# Notebook: a three-helix minibinder against a DNA ligase from Streptomyces

The target was an ATP-dependent DNA ligase from an unclassified Streptomyces, possibly one domain of it. Enzymes of this family seal breaks in the DNA backbone.

Target sequence: MEWRLPEAMLAKAVKDLPTGPFAYEAKRDGFRAILSRNPEYAVEIRSRQGTLLNPGFPELAAAARDLPPVILDGEIVIWHDGRLAFVRLLRRLNRSPESVAAEVRSTPAHYVVFDLLRDEGAGGNVPRLPYQDRRARLEALFAEHELKPPWTLCPMTLDRSEALSWMREWAPAGIEGVVAKRLAGTYQGGARGWEKARKWTPW

The binder was a minibinder of 80 residues.

Starting binder sequence: MFNFSLLSGLSPSVIKVILIAIKIIVKEGEKEGNPKKIKEGLQNIEAAIFIYEEMSGDDDDDKQNHMRKIILVVLDFLEQ

In silico complex, binder last:
């Protein structure tokens, strides 16, 4: 199978977090990116619409060479003063290499991984697998390769009450909501098949 | 300076928020006599527009969240 980055799957907004056979993931304020390390050690980090992000995140591109061959779906985040700092991500975009290098030294980025879209597993169309199987493969990837920062596994629960408590308890720490993903759902690029519930802080 | 061609194709309501943000950044940066801070603030607005356009085709909740993020650029600028 050709090594090709899939189109990003999307979420639709919902007022209430659904009940049923869902996984619930914490949504952080970050920048969506598909990250690929192919078998030939080429690293591509691309935005939802295909913009190459490697120049803005050289520390992630360098760290990704040590991954096994993989395509990941996730969000780039930056922590500053113990909290998520979305504005620090803006300082990475369309900036000189010297400016980016200074930002990397001050506030290195992390990548919060929430899906696995390709690995070297036998039979290998990972997007056709149900979410629960893709998530299990992602968890095994983290465990078997002992992945550490900048790689972070997106928090997930099957317990709706726990997911609701995240929005209540973690809002000051930068959790903006919860994404519900059907356990049996396949990864369908471009489709709005995930459901997100968002809590807005007062402005 | 700010690249106003980036506003092409944005809705009038988004343009209005961006122009207000630019005015605040320039006005407050001039009060401080700090042209480097103004330049960095305007670059942050340009990056926020890029991210907003990356959400093209998103639902209204996503677009409103990104408008709120433009406001966060101004708040970060004022806190410096």
């Amino acid at each position: 199978m050709e090594w090709r980055l899939p189109e990003a799957m999307l979420a639709k907004a919902v007022k209430d977090l659904p009940t049923g056979p869902f996984a619930y993931e914490a949504k952080r304020d970050g920048f969506r990116a598909i990250l690929s390390r192919n078998p030939e050690y080429a690293v591509e980090i691309r935005s939802r619409q295909g913009t190459l992000l490697n120049p803005g995140f050289p520390e992630l591109a360098a760290a990704a060479r040590d991954l096994p061959p993989v395509i990941l779906d996730g969000e780039i985040v930056i922590w500053h003063d113990g909290r998520l700092a979305f504005v620090r991500l803006l300082r990475r975009l369309n900036r000189s290499p010297e400016s980016v290098a200074a930002e990397v030294r001050s506030t290195p980025a992390h990548y919060v991984v929430f899906d696995l879209l390709r690995d070297e597993g036998a039979g290998g169309n990972v997007p056709r697998l149900p979410y629960q199987d893709r998530r299990a493969r992602l968890e095994a990837l983290f465990a078997e390769h002992e992945l550490k920062p900048p790689w972070t596994l997106c928090p997930m629960t099957l317990d709706r009450s726990e997911a609701l408590s995240w929005m209540r308890e973690w809002a000051p720490a930068g959790i903006e909501g919860v994404v519900a993903k059907r356990l049996a759902g396949t990864y369908q690029g471009g489709a709005r098949g995930w459901e997100k519930a968002r809590k807005w802080t007062p402005w | 300076m700010f690249n106003f061609s980036l506003l092409s194709g944005l809705s009038p309501s988004v343009i209005k928020v961006i122009l207000i943000a630019i005015k605040i950044i320039v006005k407050e940066g001039e009060k401080e006599g700090n042209p480097k801070k103004i330049k960095e603030g305007l670059q942050n607005i340009e990056a926020a527009i890029f991210i907003y356009e990356e959400m093209s085709g998103d639902d209204d909740d996503d677009k409103q969240n990104h408008m709120r993020k433009i406001i966060l650029v101004v708040l970060d600028f004022l806190e410096q």

The site poses a mixed chemical problem. Target residues F31, F86, V87, L90 and L93 offer a greasy surface, but arginines (R32, R48, R95, R192, R198) and K196 surround it, with the acids D29, E75 and E176 close by. A binder has to bury oil and answer charge of both signs within a few residues. In the starting model, binder helix 2 lay over the greasy part, while helix 3 and the loop before it faced most of the charge.

Structures and outcomes alike are computed: the interfaces were modelled and their effect on binding predicted from the models, with nothing measured. Each candidate was compared with the running best at that point.

1. The first candidate carried the swap E28I, in binder helix 1. E28 had no steady contact with the target. The swap is predicted to be helpful, and it became the running best. I28 touched nothing on the target either. Elsewhere, binder H66 came to rest on target F86, and binder E54 lost a hydrogen bond to T51. These contacts don't explain the gain.

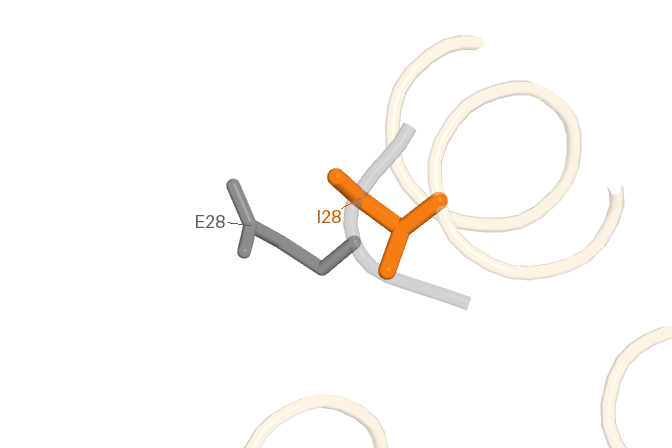
E28I, with the old side chain in gray and the new one in orange; no target residue (these are blue in the close-ups) is near enough to be drawn. These views use one predicted model apiece and draw its polar contacts as dashes; the description keeps to bonds found in a majority of the models.

2. Next came L72M, in binder helix 3, where L72 had packed against target W203. This swap is predicted to be harmful, so the running best was kept. M72 lost W203 and made only faint contact with D29, F86 and V87, while H66 came away from F86. The loss of greasy packing probably outweighed new charged contacts made by binder D61 and R68.

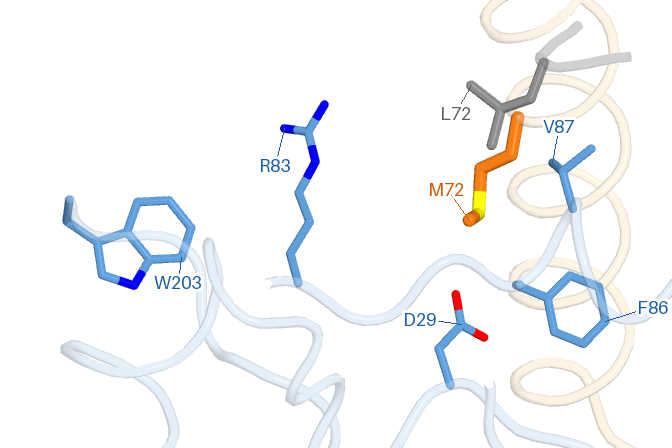
L72M, with target residues D29, R83, F86, V87 and W203.

3. M55E changed the end of binder helix 2, where M55 had only brushed target R48. It is predicted to be helpful and was carried forward. E55 packed on F31 and R32, its side chain hydrogen-bonded to the backbone of R32, and its own backbone bonded to R48. A likely reason is that an acid suits a spot beside two arginines better than an oily side chain does, even with the like charge of target E75 close by.

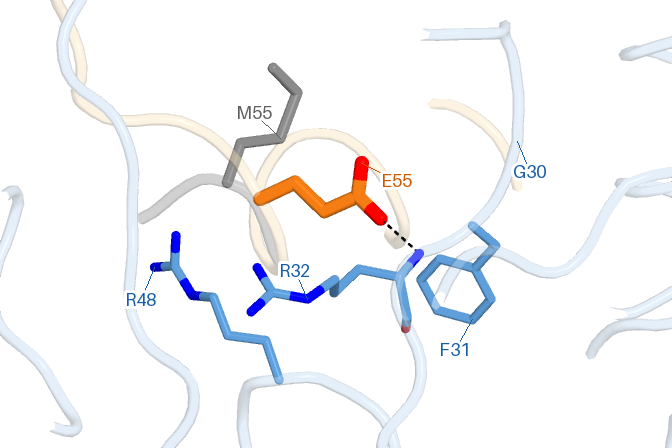
M55E, with target residues G30, F31, R32 and R48.

4. This candidate combined E54D + E55V + S56E + N65W. E54, in helix 2, had packed on F31 and Q49 and hydrogen-bonded to S47 and T51; E55 had the contacts just described. In the loop, the backbone of S56 had bonded to R192, and in helix 3 N65 had packed on R198 and W200. Together the swaps are predicted to be strongly harmful, and the running best stood. D54 no longer reached F31 or T51, and V55 only grazed R48. E56 kept its backbone bond, while W65 packed on F86 and R198 and hydrogen-bonded to D29. The lost polar contacts at 54 and 55 may have contributed, but the four effects can't be separated.

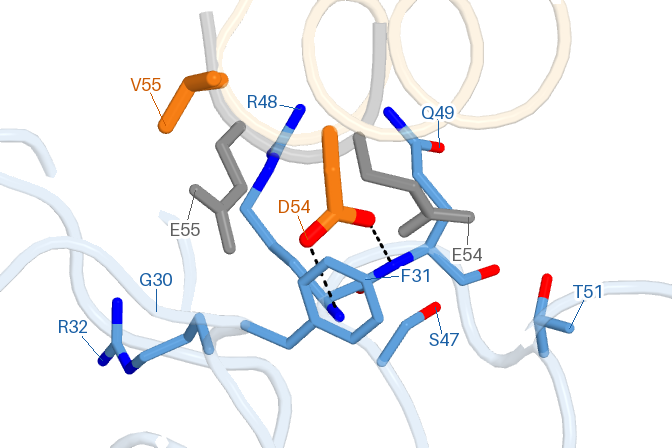
E54D and E55V, with target residues G30, F31, R32, S47, R48, Q49 and T51.

5. G57Q + N65D came next. G57, in the loop, had barely met target R192, and N65 had packed on R198 and W200. The pair is predicted to be helpful, and both swaps joined the running best. Q57 packed on L10 and R192 and hydrogen-bonded to R192 and to the backbone of A11. D65 kept its packing and formed a salt bridge with R198, though it also sat near the like charges of D29 and E176. Added reach at 57 and added charge pairing at 65 are both plausible reasons; the pair was not split.

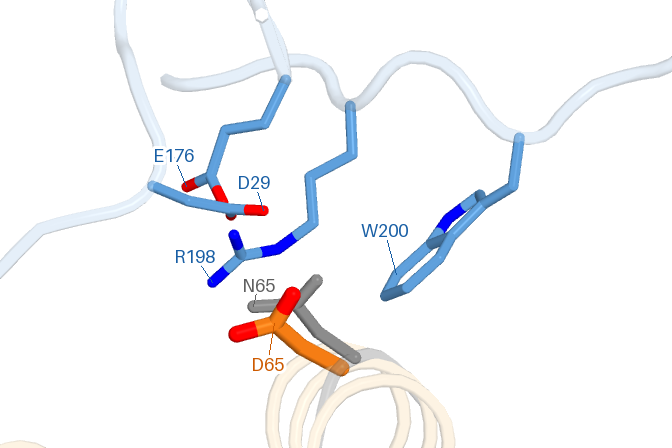
N65D, with target residues D29, E176, R198 and W200.

6. S11A + I15T altered the loop before helix 1 and helix 1 itself. Neither S11 nor I15 had a steady contact with the target. The two swaps are predicted to be harmless, with no clear change either way, and they were not adopted. A11 and T15 stayed clear of the target too, which fits the flat result.

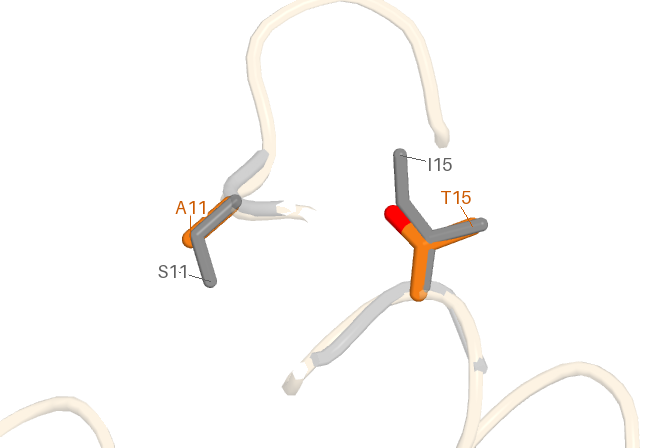
S11A and I15T, with no target residue near enough to be drawn.

7. Four swaps were made together: V17F + E53K + L72M + L75E. V17 in helix 1 and L75 in helix 3 had no steady target contact, E53 in helix 2 just reached Q49, and L72 lay loosely near D29 and V87. The set is predicted to be helpful, and all four were carried forward. M72 now packed on F86, K53 still only reached Q49, and F17 and E75 touched nothing on the target. Packing at 72 may have helped, but L72M had looked harmful alone in an earlier background, so the gain belongs to the set.

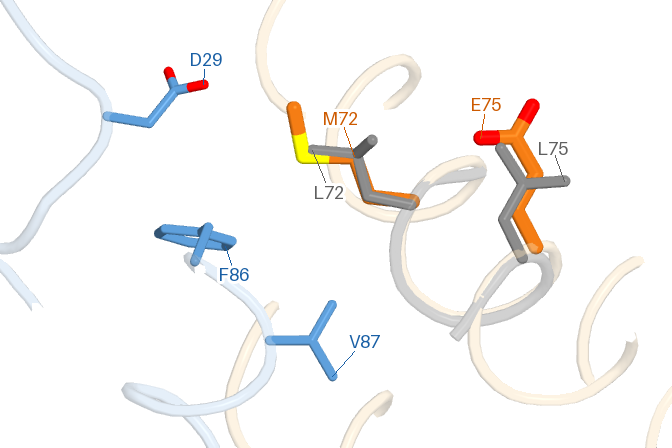
L72M and L75E, with target residues D29, F86 and V87.

8. E54Q was tried by itself in helix 2. E54 had packed on F31, S47 and Q49 and hydrogen-bonded to S47 and T51. The swap is predicted to be harmless, about level with the running best, which stayed in place. Q54 kept all of those contacts and added a backbone hydrogen bond to R48. The negative charge at 54 seems to matter little when length and polarity are kept.

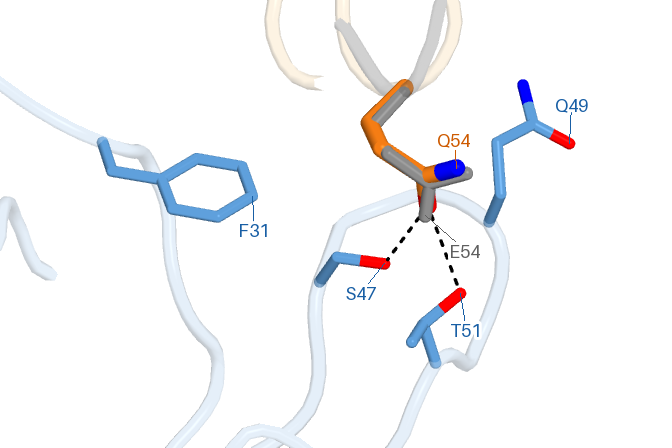
E54Q, with target residues F31, S47, Q49 and T51.

9. E55Y put an aromatic ring at the end of helix 2, where E55 had packed on F31 and R32, bonded to the backbone of R32, and offered its own backbone to R48. It is predicted to be strongly harmful, and the running best was unchanged. Y55 packed on R48 but lost F31 and R32, and neighboring E54 came off F31 and S47. The bulky ring, without an acid's charge, probably could not replace what E55 did.

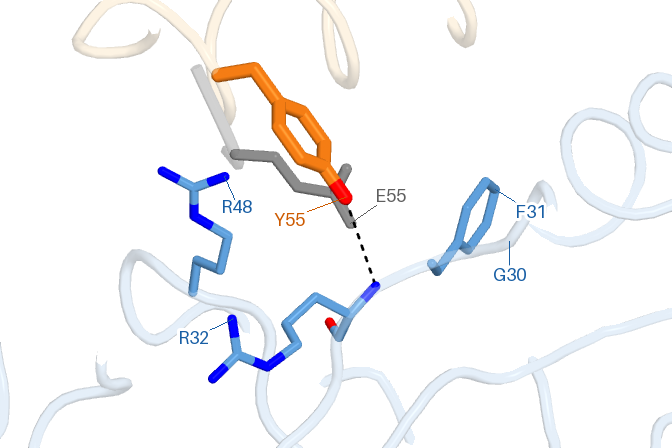
E55Y, with target residues G30, F31, R32 and R48.

10. I51L + E54Q + Q57E + D65R spanned helix 2, the loop and helix 3. I51 had packed on F31, F86 and L93; E54 and Q57 had the contacts given above; D65 had paired with R198. The combination is predicted to be strongly harmful and was set aside. L51 lost L93, and Q54 lost T51. E57 gained salt bridges with R48 and R192 but lost L10 and A11. R65 paired with D29 and E176 yet now faced the like charges of K27 and R198. Since E54Q alone had looked harmless, the damage more likely came from the other swaps or their combination.

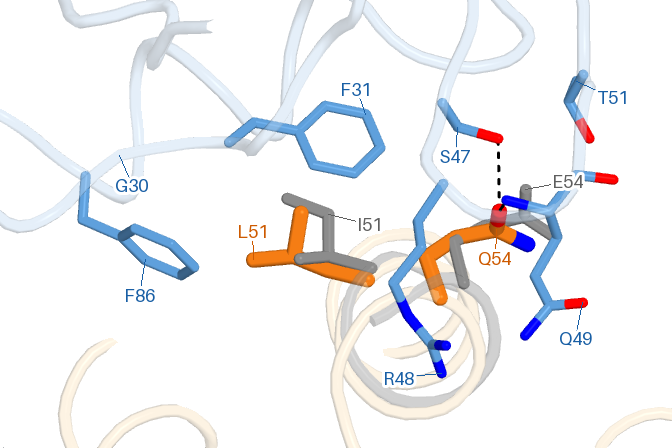
I51L and E54Q, with target residues G30, F31, S47, R48, Q49, T51 and F86.

11. Q43R + E55N changed both ends of helix 2. Q43 had packed on target R95, and E55 held its place by F31, R32 and R48. The pair is predicted to be harmful, and neither swap was kept. R43 still packed on R95 but brought a like charge to it. N55 kept its packing and the backbone bond to R48, but not the side-chain bond to the backbone of R32. Either change could account for the loss.

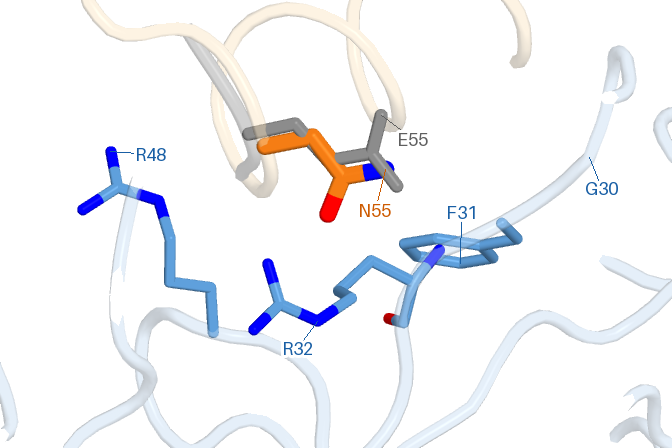
E55N, with target residues G30, F31, R32 and R48.

12. D61S cut back a well-connected residue at the start of helix 3. D61 had packed on A13 and R198, formed salt bridges with K196 and R198, and hydrogen-bonded to W200. Even so, the swap is predicted to be harmless; the running best stayed as it was. S61 kept only a hydrogen bond to R198. The contacts alone don't explain why so much could go at so little cost.

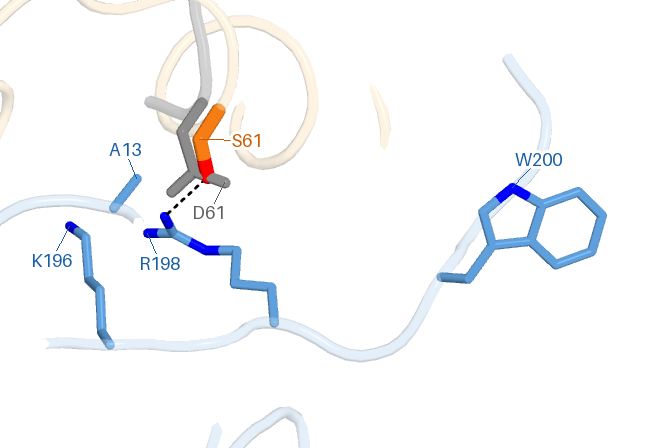
D61S, with target residues A13, K196, R198 and W200.

13. K69V replaced a helix 3 lysine that had packed on D29 and F86. The swap is predicted to be strongly harmful, and it was dropped. V69 still packed on F86 but no longer on D29, and F50, E54 and E55 each lost some packing. A likely reason is the loss of a long, positively charged side chain beside an acid.

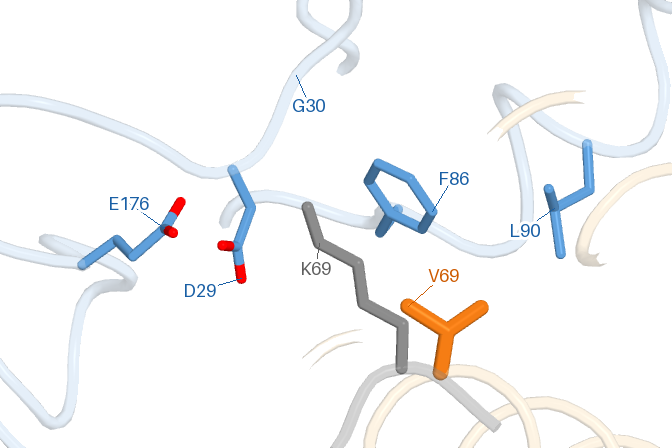
K69V, with target residues D29, G30, F86, L90 and E176.

14. D61W returned to the start of helix 3, where D61 had the contacts listed for D61S. This swap, too, is predicted to be harmless, and the running best did not change. W61 packed on A13, K196, A197 and R198, while D62 and D65 lost their salt bridges with R198. Broad packing on the basic surface may have made up for the lost charge pairs.

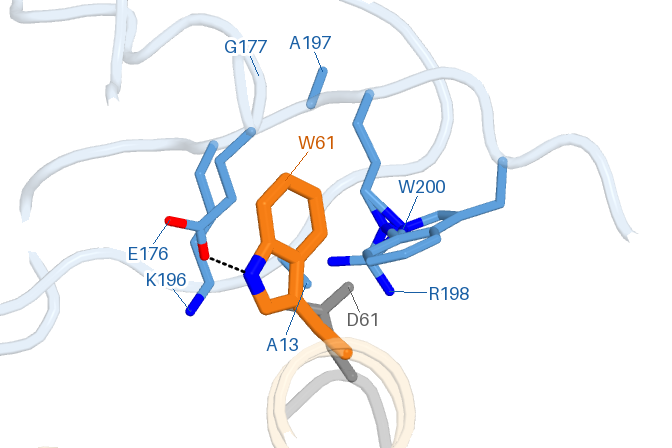
D61W, with target residues A13, E176, G177, K196, A197, R198 and W200.

15. K69A shortened the same lysine to a methyl group; K69 had packed on D29 and F86. It is predicted to be strongly harmful, and the running best held. A69 only grazed F86, and contacts by E54, E55 and D61 thinned out. As with K69V, the missing length and positive charge are the likely reason.

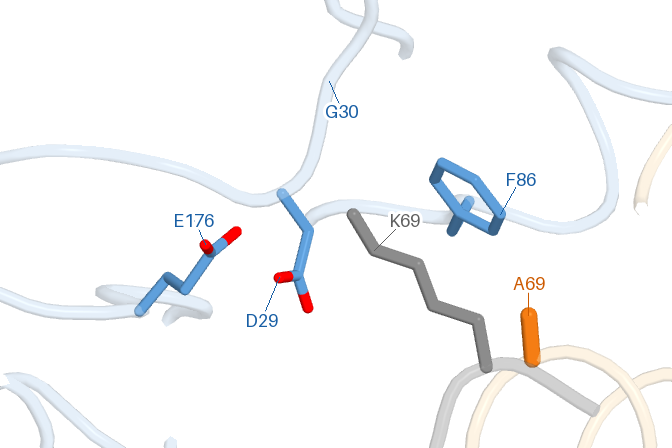
K69A, with target residues D29, G30, F86 and E176.

The best design overall was the one that joined V17F, E53K, L72M and L75E to the earlier E28I, M55E, G57Q and N65D. It is predicted to be far better than the start.

Final binder sequence: MFNFSLLSGLSPSVIKFILIAIKIIVKIGEKEGNPKKIKEGLQNIEAAIFIYKEESQDDDDDKQDHMRKIIMVVEDFLEQ

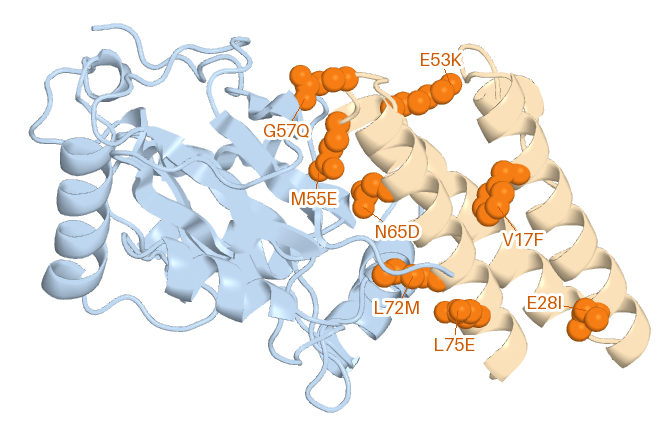
The whole final complex, target pale blue and binder pale orange, with the side chains that differ from the start as orange spheres.

What does this target want from a binder? The predictions favor a greasy face on helix 2, with A47, A48, F50 and I51 set against F31, L90 and L93, framed by polar and charged side chains.

Position 55 wants glutamate, beside R32 and R48. Tyrosine alone looked strongly harmful, and valine and asparagine each appeared in a losing combination. Position 69 wants lysine, near D29 and F86, since both valine and alanine cost a great deal. At 54, a long polar side chain is favored, with glutamate and glutamine about equal; shorter aspartate was seen only in a losing group.

Other lessons are softer. Glutamine at 57 and aspartate at 65 came in together, so their credit is shared, and methionine at 72 is supported only alongside its three partners. Position 61 is forgiving: aspartate, serine and tryptophan came out level. Helix 1 lies away from the target, yet E28I helped there for reasons the contacts don't show.

The predictions advise against trimming K69, putting an oily or aromatic side chain at 55, and, more tentatively, placing extra positive charge beside the target's arginines at 43 or 65.